The target was cytochrome c oxidase assembly factor 6-like protein from Apocrita.

Target sequence: MSFPNKEDRVNCWSRRDDYWQCLDEGKSDEQCIEFRKQYEKFCPSQWVKHFDRKRDYLKFKEQIEKGGYVPAEPKET

Starting nanobody, numbered sequentially along the chain: EVQLVESGGGLVQAGGFLRLSCELRGSTSRSDATAWFRQAPGKEREFVAGMNAYPLYAEFVKGRFTISRDNAKSTVYLQMSSLKPEDTAIYFCARLRPLSSSSSSPLRAYWGRGTQVTVSS

Predicted structure:
């Protein structure tokens, strides 16, 4: 996915990455809200939607591949 | 509280098809995934297919099974086709919820009771 020029692409990606880094530090949505606002400001809205979905998917994929789920005991019937 | 109700299992001939259903109860978020796992006797439970915004398939079932969702019914389906005797297992629906917004966060799994699929040769 690309932008008309490199500067616009770099700005959007940089603010997305800043927001993702805030989340990766274990902070809440409220604690990361200013990073979220900057990300939404610099990225076109359809790209924000795409990147949010891509992050959720890549997190899921990676954890499935690593077996990174917390086992739950089967419930007795 | 997350609750899962599976249905649609049964006995089918090799080459046949089944559709499994998983009704989801309780609140959900965009980051939650719904997945199907299976467990044959003497084997570990293994991932079959799952989805959040996009589907993910285990390599062994890609092309034969399709996961889909009907948000109005809060239901996730596994359409299984070209079934083989080695697909015989208990199939479990699971809700997989990230423990945090971090990309490295593990998933908490909430399991259904499972539904038996038996494929005869």
């Amino acid at each position: 996915m690309s932008f008309p020029n490199k500067e616009d692409r770099v700005n959007c990606w940089s603010r997305r990455d800043d927001y993702w880094q805030c989340l990766d530090e274990g902070k809440s949505d409220e604690q990361c809200i200013e990073f979220r606002k900057q990300y939404e400001k610099f990225c076109p809205s359809q790209w924000v939607k795409h990147f949010d979905r891509k992050r959720d998917y890549l997190k899921f994929k990676e954890q499935i591949e690593k077996g990174g789920y917390v086992p739950a005991e089967p419930k007795e019937t | 509280e997350v609750q899962l109700v599976e249905s649609g299992g049964g006995l089918v001939q090799a080459g046949g098809f089944l559709r499994l259903s998983c009704e989801l109860r309780g609140s959900t978020s965009r980051s939650d995934a719904t997945a199907w796992f299976r467990q044959a006797p003497g084997k570990e439970r293994e991932f079959v297919a799952g989805m959040n915004a996009y589907p993910l398939y285990a390599e062994f079932v890609k092309g034969r099974f399709t996961i889909s969702r009907d948000n109005a019914k809060s239901t996730v389906y596994l359409q299984m086709s070209s079934l083989k005797p080695e697909d015989t297992a208990i199939y479990f629906c699971a809700r997989l919820r990230p423990l945090s917004s971090s990309s490295s966060s593990p998933l908490r799994a909430y399991w259904g009771r499972g539904t038996q699929v038996t494929v005869s040769s």

All structures and effects described here were computed, with each design judged at its predicted interface, and none was measured.

The first mutant carried p.Tyr54His in CDR2, and its predicted binding was worse than that of the parent, the best design so far. Tyrosine had packed against the target's Arg53 and Tyr57, whereas histidine kept only Tyr57. The smaller, more polar ring probably made a poorer partner for the arginine. The binder's CDR3 also lost backbone hydrogen bonds to the target's Lys59 and Asp24.

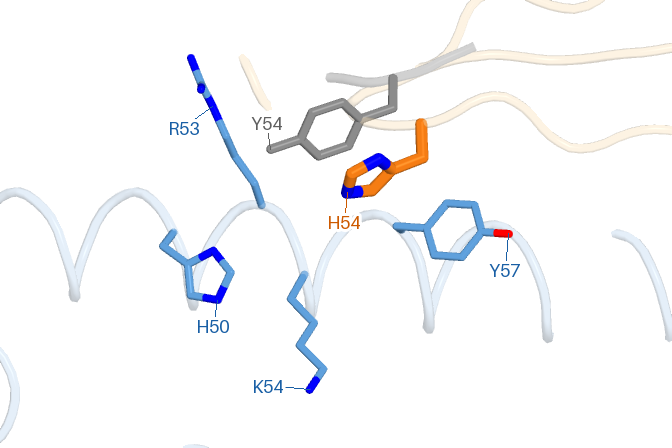
The p.Tyr54His swap, with the old side chain in gray, the new in orange, and target residues including Arg53 and Tyr57 in blue. These views use one predicted model apiece and draw its polar contacts as dashes; the description keeps to bonds found in a majority of the models.

In a word, the prediction for p.Asn52Tyr in CDR2 with p.Ser103Tyr in CDR3 was neutral. The binder's Tyr52 replaced a hydrogen bond to the backbone of target Asp56 with one to its side chain, and packed there and on Phe60. Its Tyr103 gave up serine's bonds to target Asp24, instead bonding to Asp56 and Gln63 and lying against Lys59 and Phe60. Losses elsewhere, including the salt bridge from binder Arg30 to target Asp56, may have offset these gains.

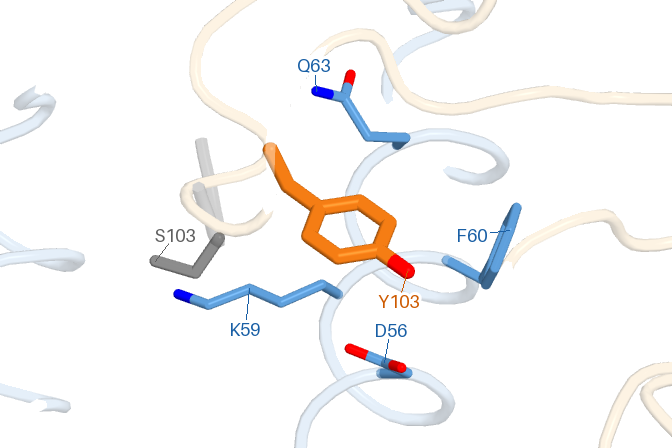
The p.Ser103Tyr swap near target Asp56, Lys59, Phe60 and Gln63, with the old binder laid onto the new pose.

With p.Pro106Gln in CDR3, engagement with the target was expected to be severely impaired. Proline had only grazed the target's Gln63 and Gly68, and glutamine did little more. Further away, binder Ser101 lost its hold on target Leu23 and Arg55. Proline restricts the backbone, so its value may have lain in shaping the loop.

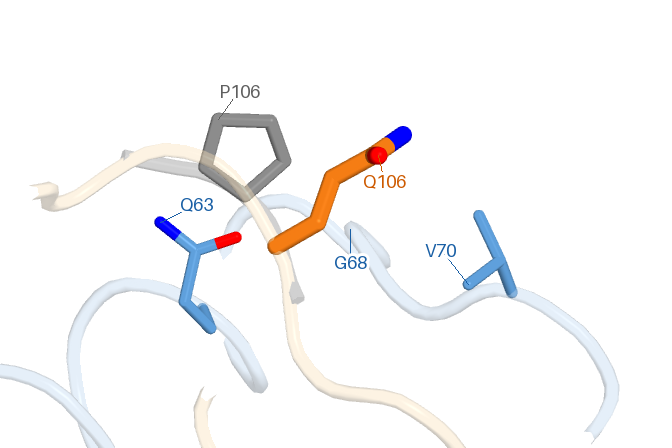
The p.Pro106Gln swap beside target Gln63, Gly68 and Val70.

Modelled binding improved with p.Leu56Tyr in CDR2 and p.Ser103Tyr, and this mutant became the parent. Leucine had packed on the target's Phe60, Lys61 and Ile64; tyrosine kept the latter pair and added a hydrogen bond to Glu65. The binder's Tyr103 again left target Asp24 to bond with Asp56 and Gln63 and pack on Lys59. Binder Ser101 and Ser102 gained contacts with target Asp29, Leu23 and Gly26, while binder Arg30 lost its salt bridges. Tyrosine suits such charged helical surfaces, since its ring can cover a lysine's carbon chain while its hydroxyl reaches a carboxylate. Neither swap was tested alone, so the credit belonged to the pair.

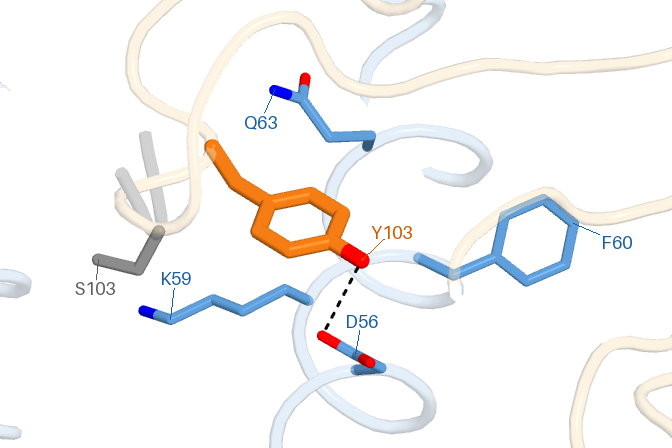
The p.Ser103Tyr swap among target Asp56, Lys59, Phe60 and Gln63, with the old binder superposed on the new pose.

A mutant combining p.Tyr54Thr and p.Tyr103Phe was predicted to bind less well than the new parent. Threonine touched the target's Tyr57 but no longer Arg53. Phenylalanine kept the packing at binder position 103 and added target Phe60, but had no hydroxyl to offer Asp56. Either loss could have been responsible.

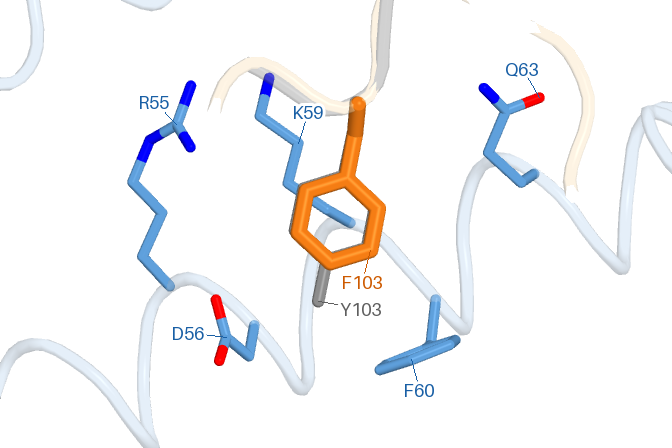
The p.Tyr103Phe swap near target Asp56, Lys59 and Phe60.

The computed verdict on p.Leu107Tyr with p.Ala109Trp, both in CDR3, was unfavorable. The binder's Leu107 had nestled against target Phe60, Gln63 and Tyr69, and its backbone and that of Ala109 had paired with target Gly68, Val70 and Ala72. In the mutant the pose shifted and this pairing vanished, leaving the new tyrosine on target Gln63 and the tryptophan on Tyr69. The added bulk probably kept the backbones apart.

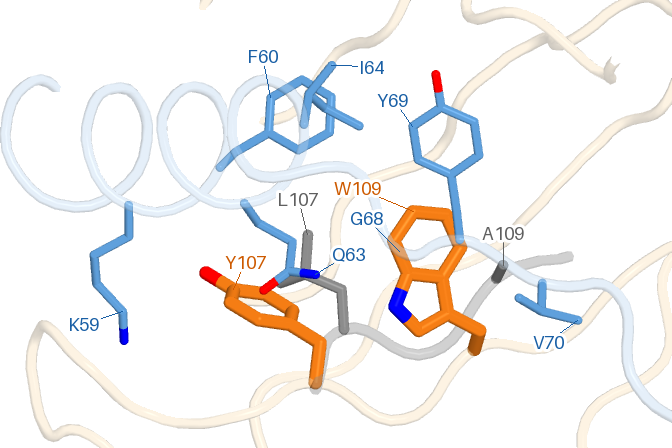
The p.Leu107Tyr and p.Ala109Trp swaps beside target Phe60, Gln63, Tyr69 and Val70.

When the binder took on p.Tyr54Phe and p.Ser102Asn, predicted engagement was preserved, and the parent stayed in place. Phenylalanine packed on the target's Arg53 and Tyr57 as tyrosine had, suggesting that the ring mattered more than the hydroxyl. In CDR3, asparagine kept serine's packing on target Leu23 and Gly26 and added hydrogen bonds to the backbone of Gly26 and Lys27. At an exposed site, such bonds may merely replace those to water.

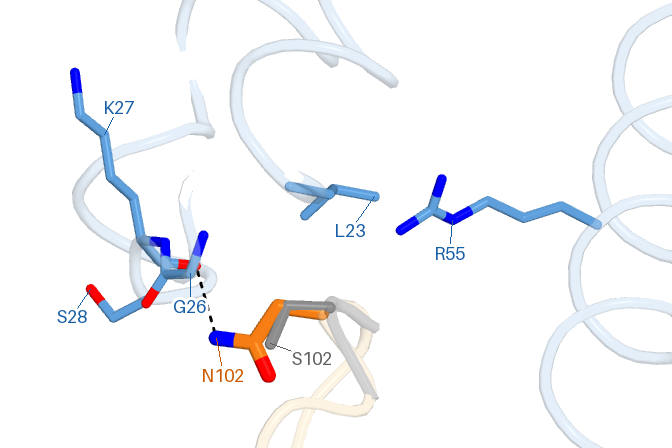
The p.Ser102Asn swap beside target Leu23, Gly26 and Lys27.

Computed binding worsened sharply with p.Ser101Gly in CDR3. Serine had rested on the target's Leu23 and bonded to Asp29 through both backbone and side chain. The mutant could not be placed reliably, so its contacts were unknown. Glycine removes the hydroxyl and frees the backbone, either of which might have unsettled the loop.

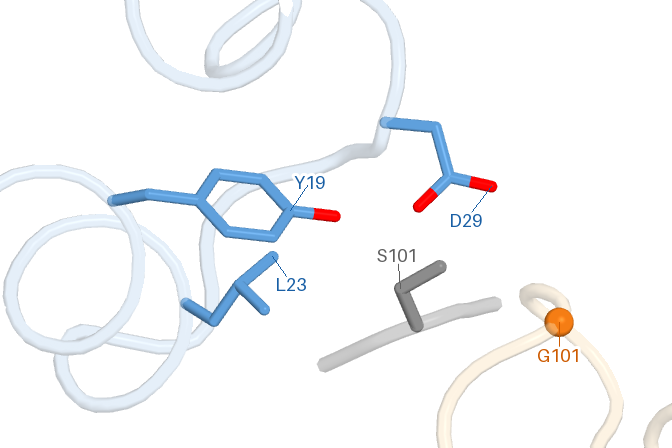
The p.Ser101Gly swap, laid onto the parent's pose, near target Tyr19, Leu23 and Asp29.

Predicted binding after p.Ser104Tyr in CDR3 fell below the parent's. Serine had merely brushed the target's Gly26, whereas tyrosine packed on Asp24 and made a backbone hydrogen bond to Gln63. Although binder Arg30 regained a salt bridge, Ser101 and Ser102 lost contacts with target Asp29, Leu23 and Gly26. The large ring seemed to gain its contacts at its neighbors' expense.

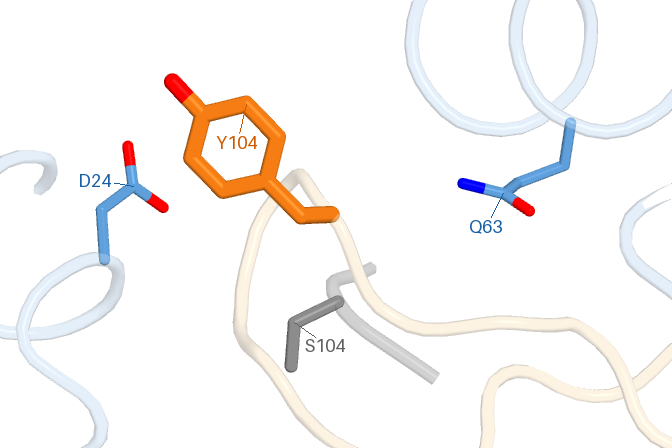
The p.Ser104Tyr swap near target Asp24 and Gln63, with the old binder laid onto the new pose.

For p.Arg108Tyr in CDR3, the one-word forecast was worse. Both side chains packed on the target's Val70 and Ala72, so the contacts did not explain the decline.

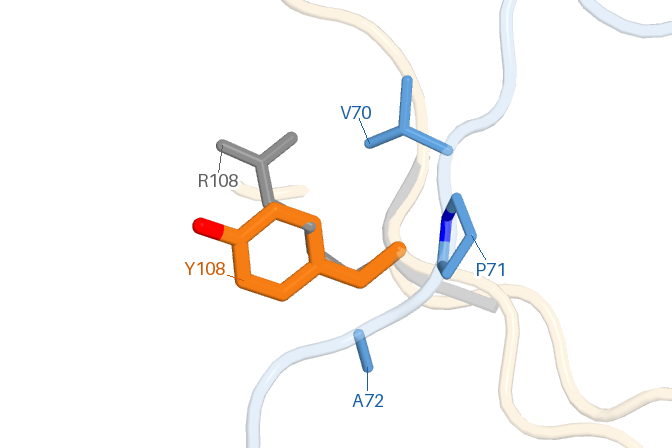
The p.Arg108Tyr swap against target Val70, Pro71 and Ala72.

The swap p.Arg30Ser in CDR1 was expected to leave engagement intact, and it was not kept. In this parent the arginine had sat near the like charge of the target's Arg53, while serine made no stable contact. Removing that possible repulsion brought no clear benefit, perhaps because solvent already screened it.

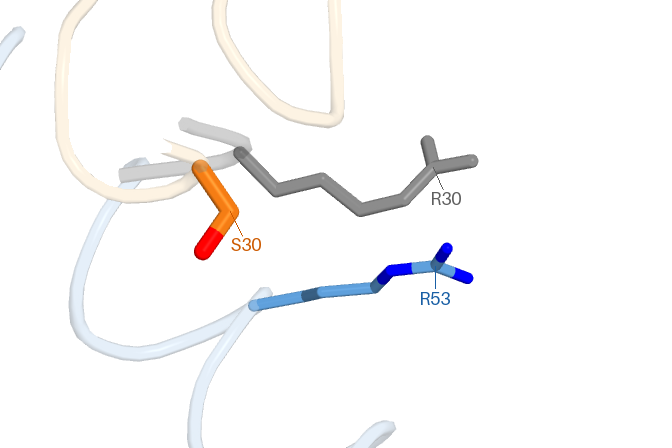
The p.Arg30Ser swap near target Arg53.

Modelled binding dropped steeply with p.Tyr56Arg. Tyrosine had packed on the target's Lys61 and Ile64 and bonded to Glu65, but the mutant had no dependable pose. Although arginine could in principle pair with that glutamate, it may have suited the neighboring lysine and isoleucine poorly.

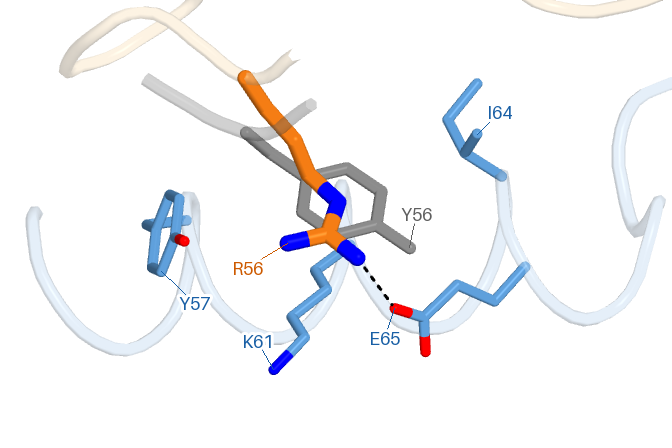
The p.Tyr56Arg swap near target Lys61, Ile64 and Glu65.

The mutant with p.Tyr54Leu was predicted to bind far less well than the parent. Like histidine and threonine, leucine kept the target's Tyr57 and lost Arg53, and CDR3 contacts with target Leu23, Gly26 and Asp29 also disappeared. Hydrophobicity alone was apparently insufficient, since only the six-membered aromatic rings had maintained the arginine contact.

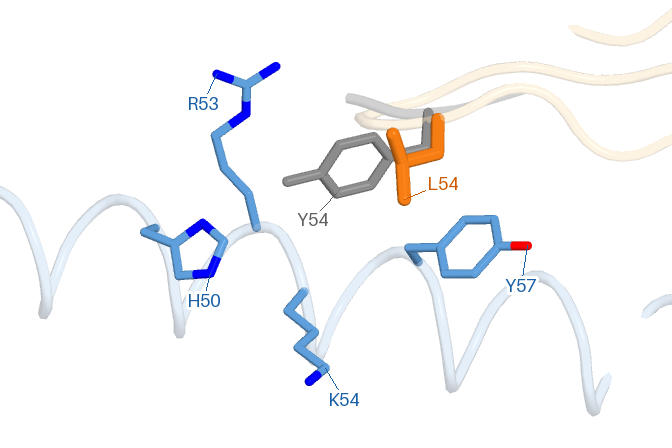
The p.Tyr54Leu swap beside target Arg53 and Tyr57.

Summed up in a word, the prediction for p.Tyr110Lys in CDR3 was better, and this mutant became the parent. Tyrosine had packed on the target's Ala72, whereas lysine only skimmed Thr77, and binder Trp111 lost its contact with target Tyr69. These changes did not account for the gain. A positive charge may have suited the target's nearby tail, which includes Glu76, but lysine itself formed no salt bridge.

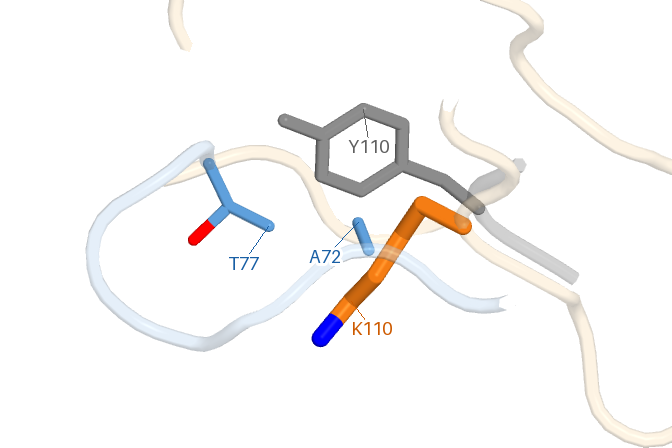
The p.Tyr110Lys swap near target Ala72 and Thr77.

Once the binder took on p.Ser104Arg, its expected engagement was badly impaired. Serine's light touch on the target's Gly26 gave way to a backbone hydrogen bond with Gln63. The loop gained contacts with target Arg55 and Lys59 but, as with tyrosine here, lost those with Leu23, Gly26 and Asp29. This position appeared to need a small residue to keep the loop seated.

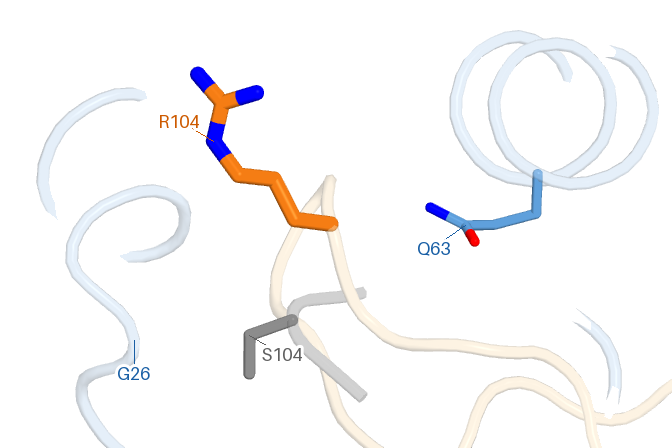
The p.Ser104Arg swap near target Gly26 and Gln63.

Predicted binding worsened greatly with p.Leu96Tyr in CDR3. Leucine had packed on the target's Phe60, and no trustworthy pose emerged for the mutant. A longer, rigid, hydroxyl-tipped side chain may have overfilled this hydrophobic site.

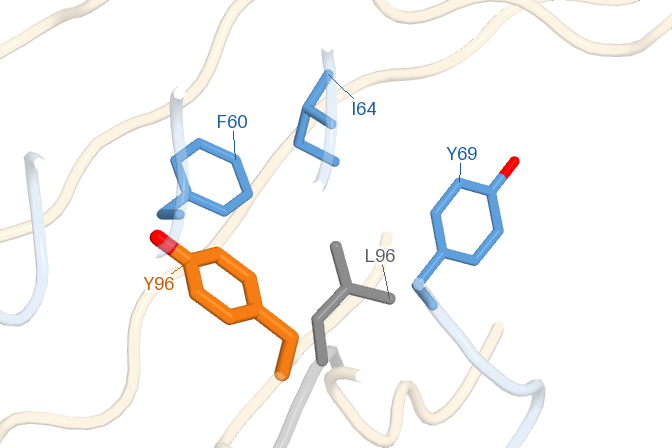
The p.Leu96Tyr swap near target Phe60, Ile64 and Tyr69.

Computed binding after p.Gly50Met and p.Pro55Phe, both in CDR2, was much poorer than the parent's. Glycine had lain just within reach of the target's Phe60, and proline of Tyr57. The mutant's placement was too uncertain to interpret. Crowding or an altered loop shape were plausible causes, and neither swap could be singled out.

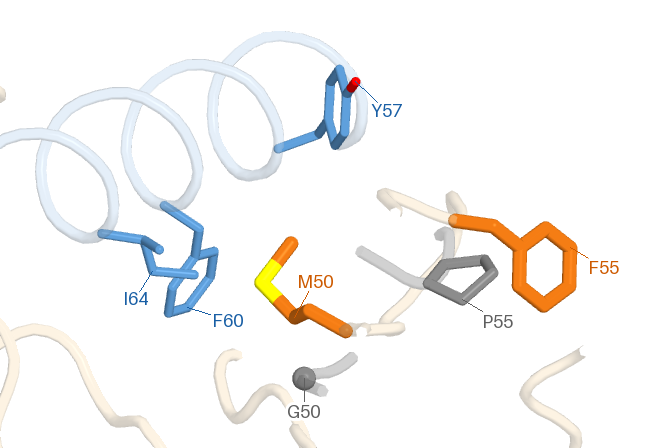
The p.Gly50Met and p.Pro55Phe swaps near target Tyr57, Phe60 and Ile64.

The forecast for p.Pro106His came down to far worse. In this parent, proline packed on the target's Gly68, Tyr69 and Val70, and histidine did likewise, so contacts offered no explanation. Together with the glutamine result, this pointed to a role for proline's backbone constraint.

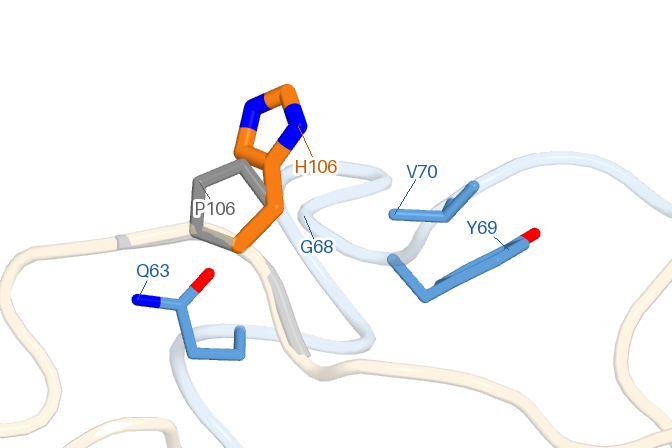
The p.Pro106His swap against target Gly68, Tyr69 and Val70.

The best design overall carried p.Leu56Tyr, p.Ser103Tyr and p.Tyr110Lys. It had a confidently modelled interface and was predicted to bind far better than the starting nanobody.

Final sequence: EVQLVESGGGLVQAGGFLRLSCELRGSTSRSDATAWFRQAPGKEREFVAGMNAYPYYAEFVKGRFTISRDNAKSTVYLQMSSLKPEDTAIYFCARLRPLSSSYSSPLRAKWGRGTQVTVSS

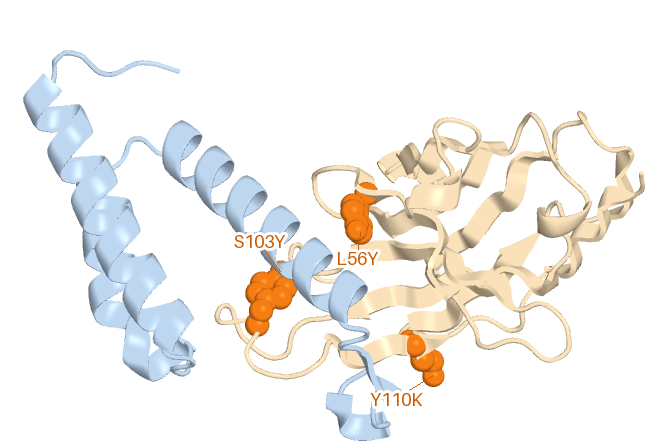
The final complex, with the target in pale blue, the binder in pale orange, and side chains that differ from the start as orange spheres.

Along the target's helix from Arg53 to Glu65, the predictions favored aromatic binder residues: tyrosine or phenylalanine at 54 against Arg53 and Tyr57, and tyrosines at 56 and 103 with hydroxyls reaching Glu65 and Asp56. They favored keeping the binder's Leu96 and Leu107 on target Phe60, and its Ser101 on target Leu23 and Asp29. Along the target's Gly68 to Ala72, they favored binder Pro106 and intact backbone pairing through Leu107 and Ala109. Toward the tail they preferred binder Lys110 and Arg108, the latter forming a salt bridge with target Glu76 in the final model.

The predictions argued against replacing the binder's Pro106, putting glycine at 101 or arginine at 56, and adding bulk at 96 or 104. Paired enlargements at 50 and 55, or at 107 and 109, were also disfavored. Even where a small binder residue hardly touched this target, a larger one was often predicted to cost more than it gained.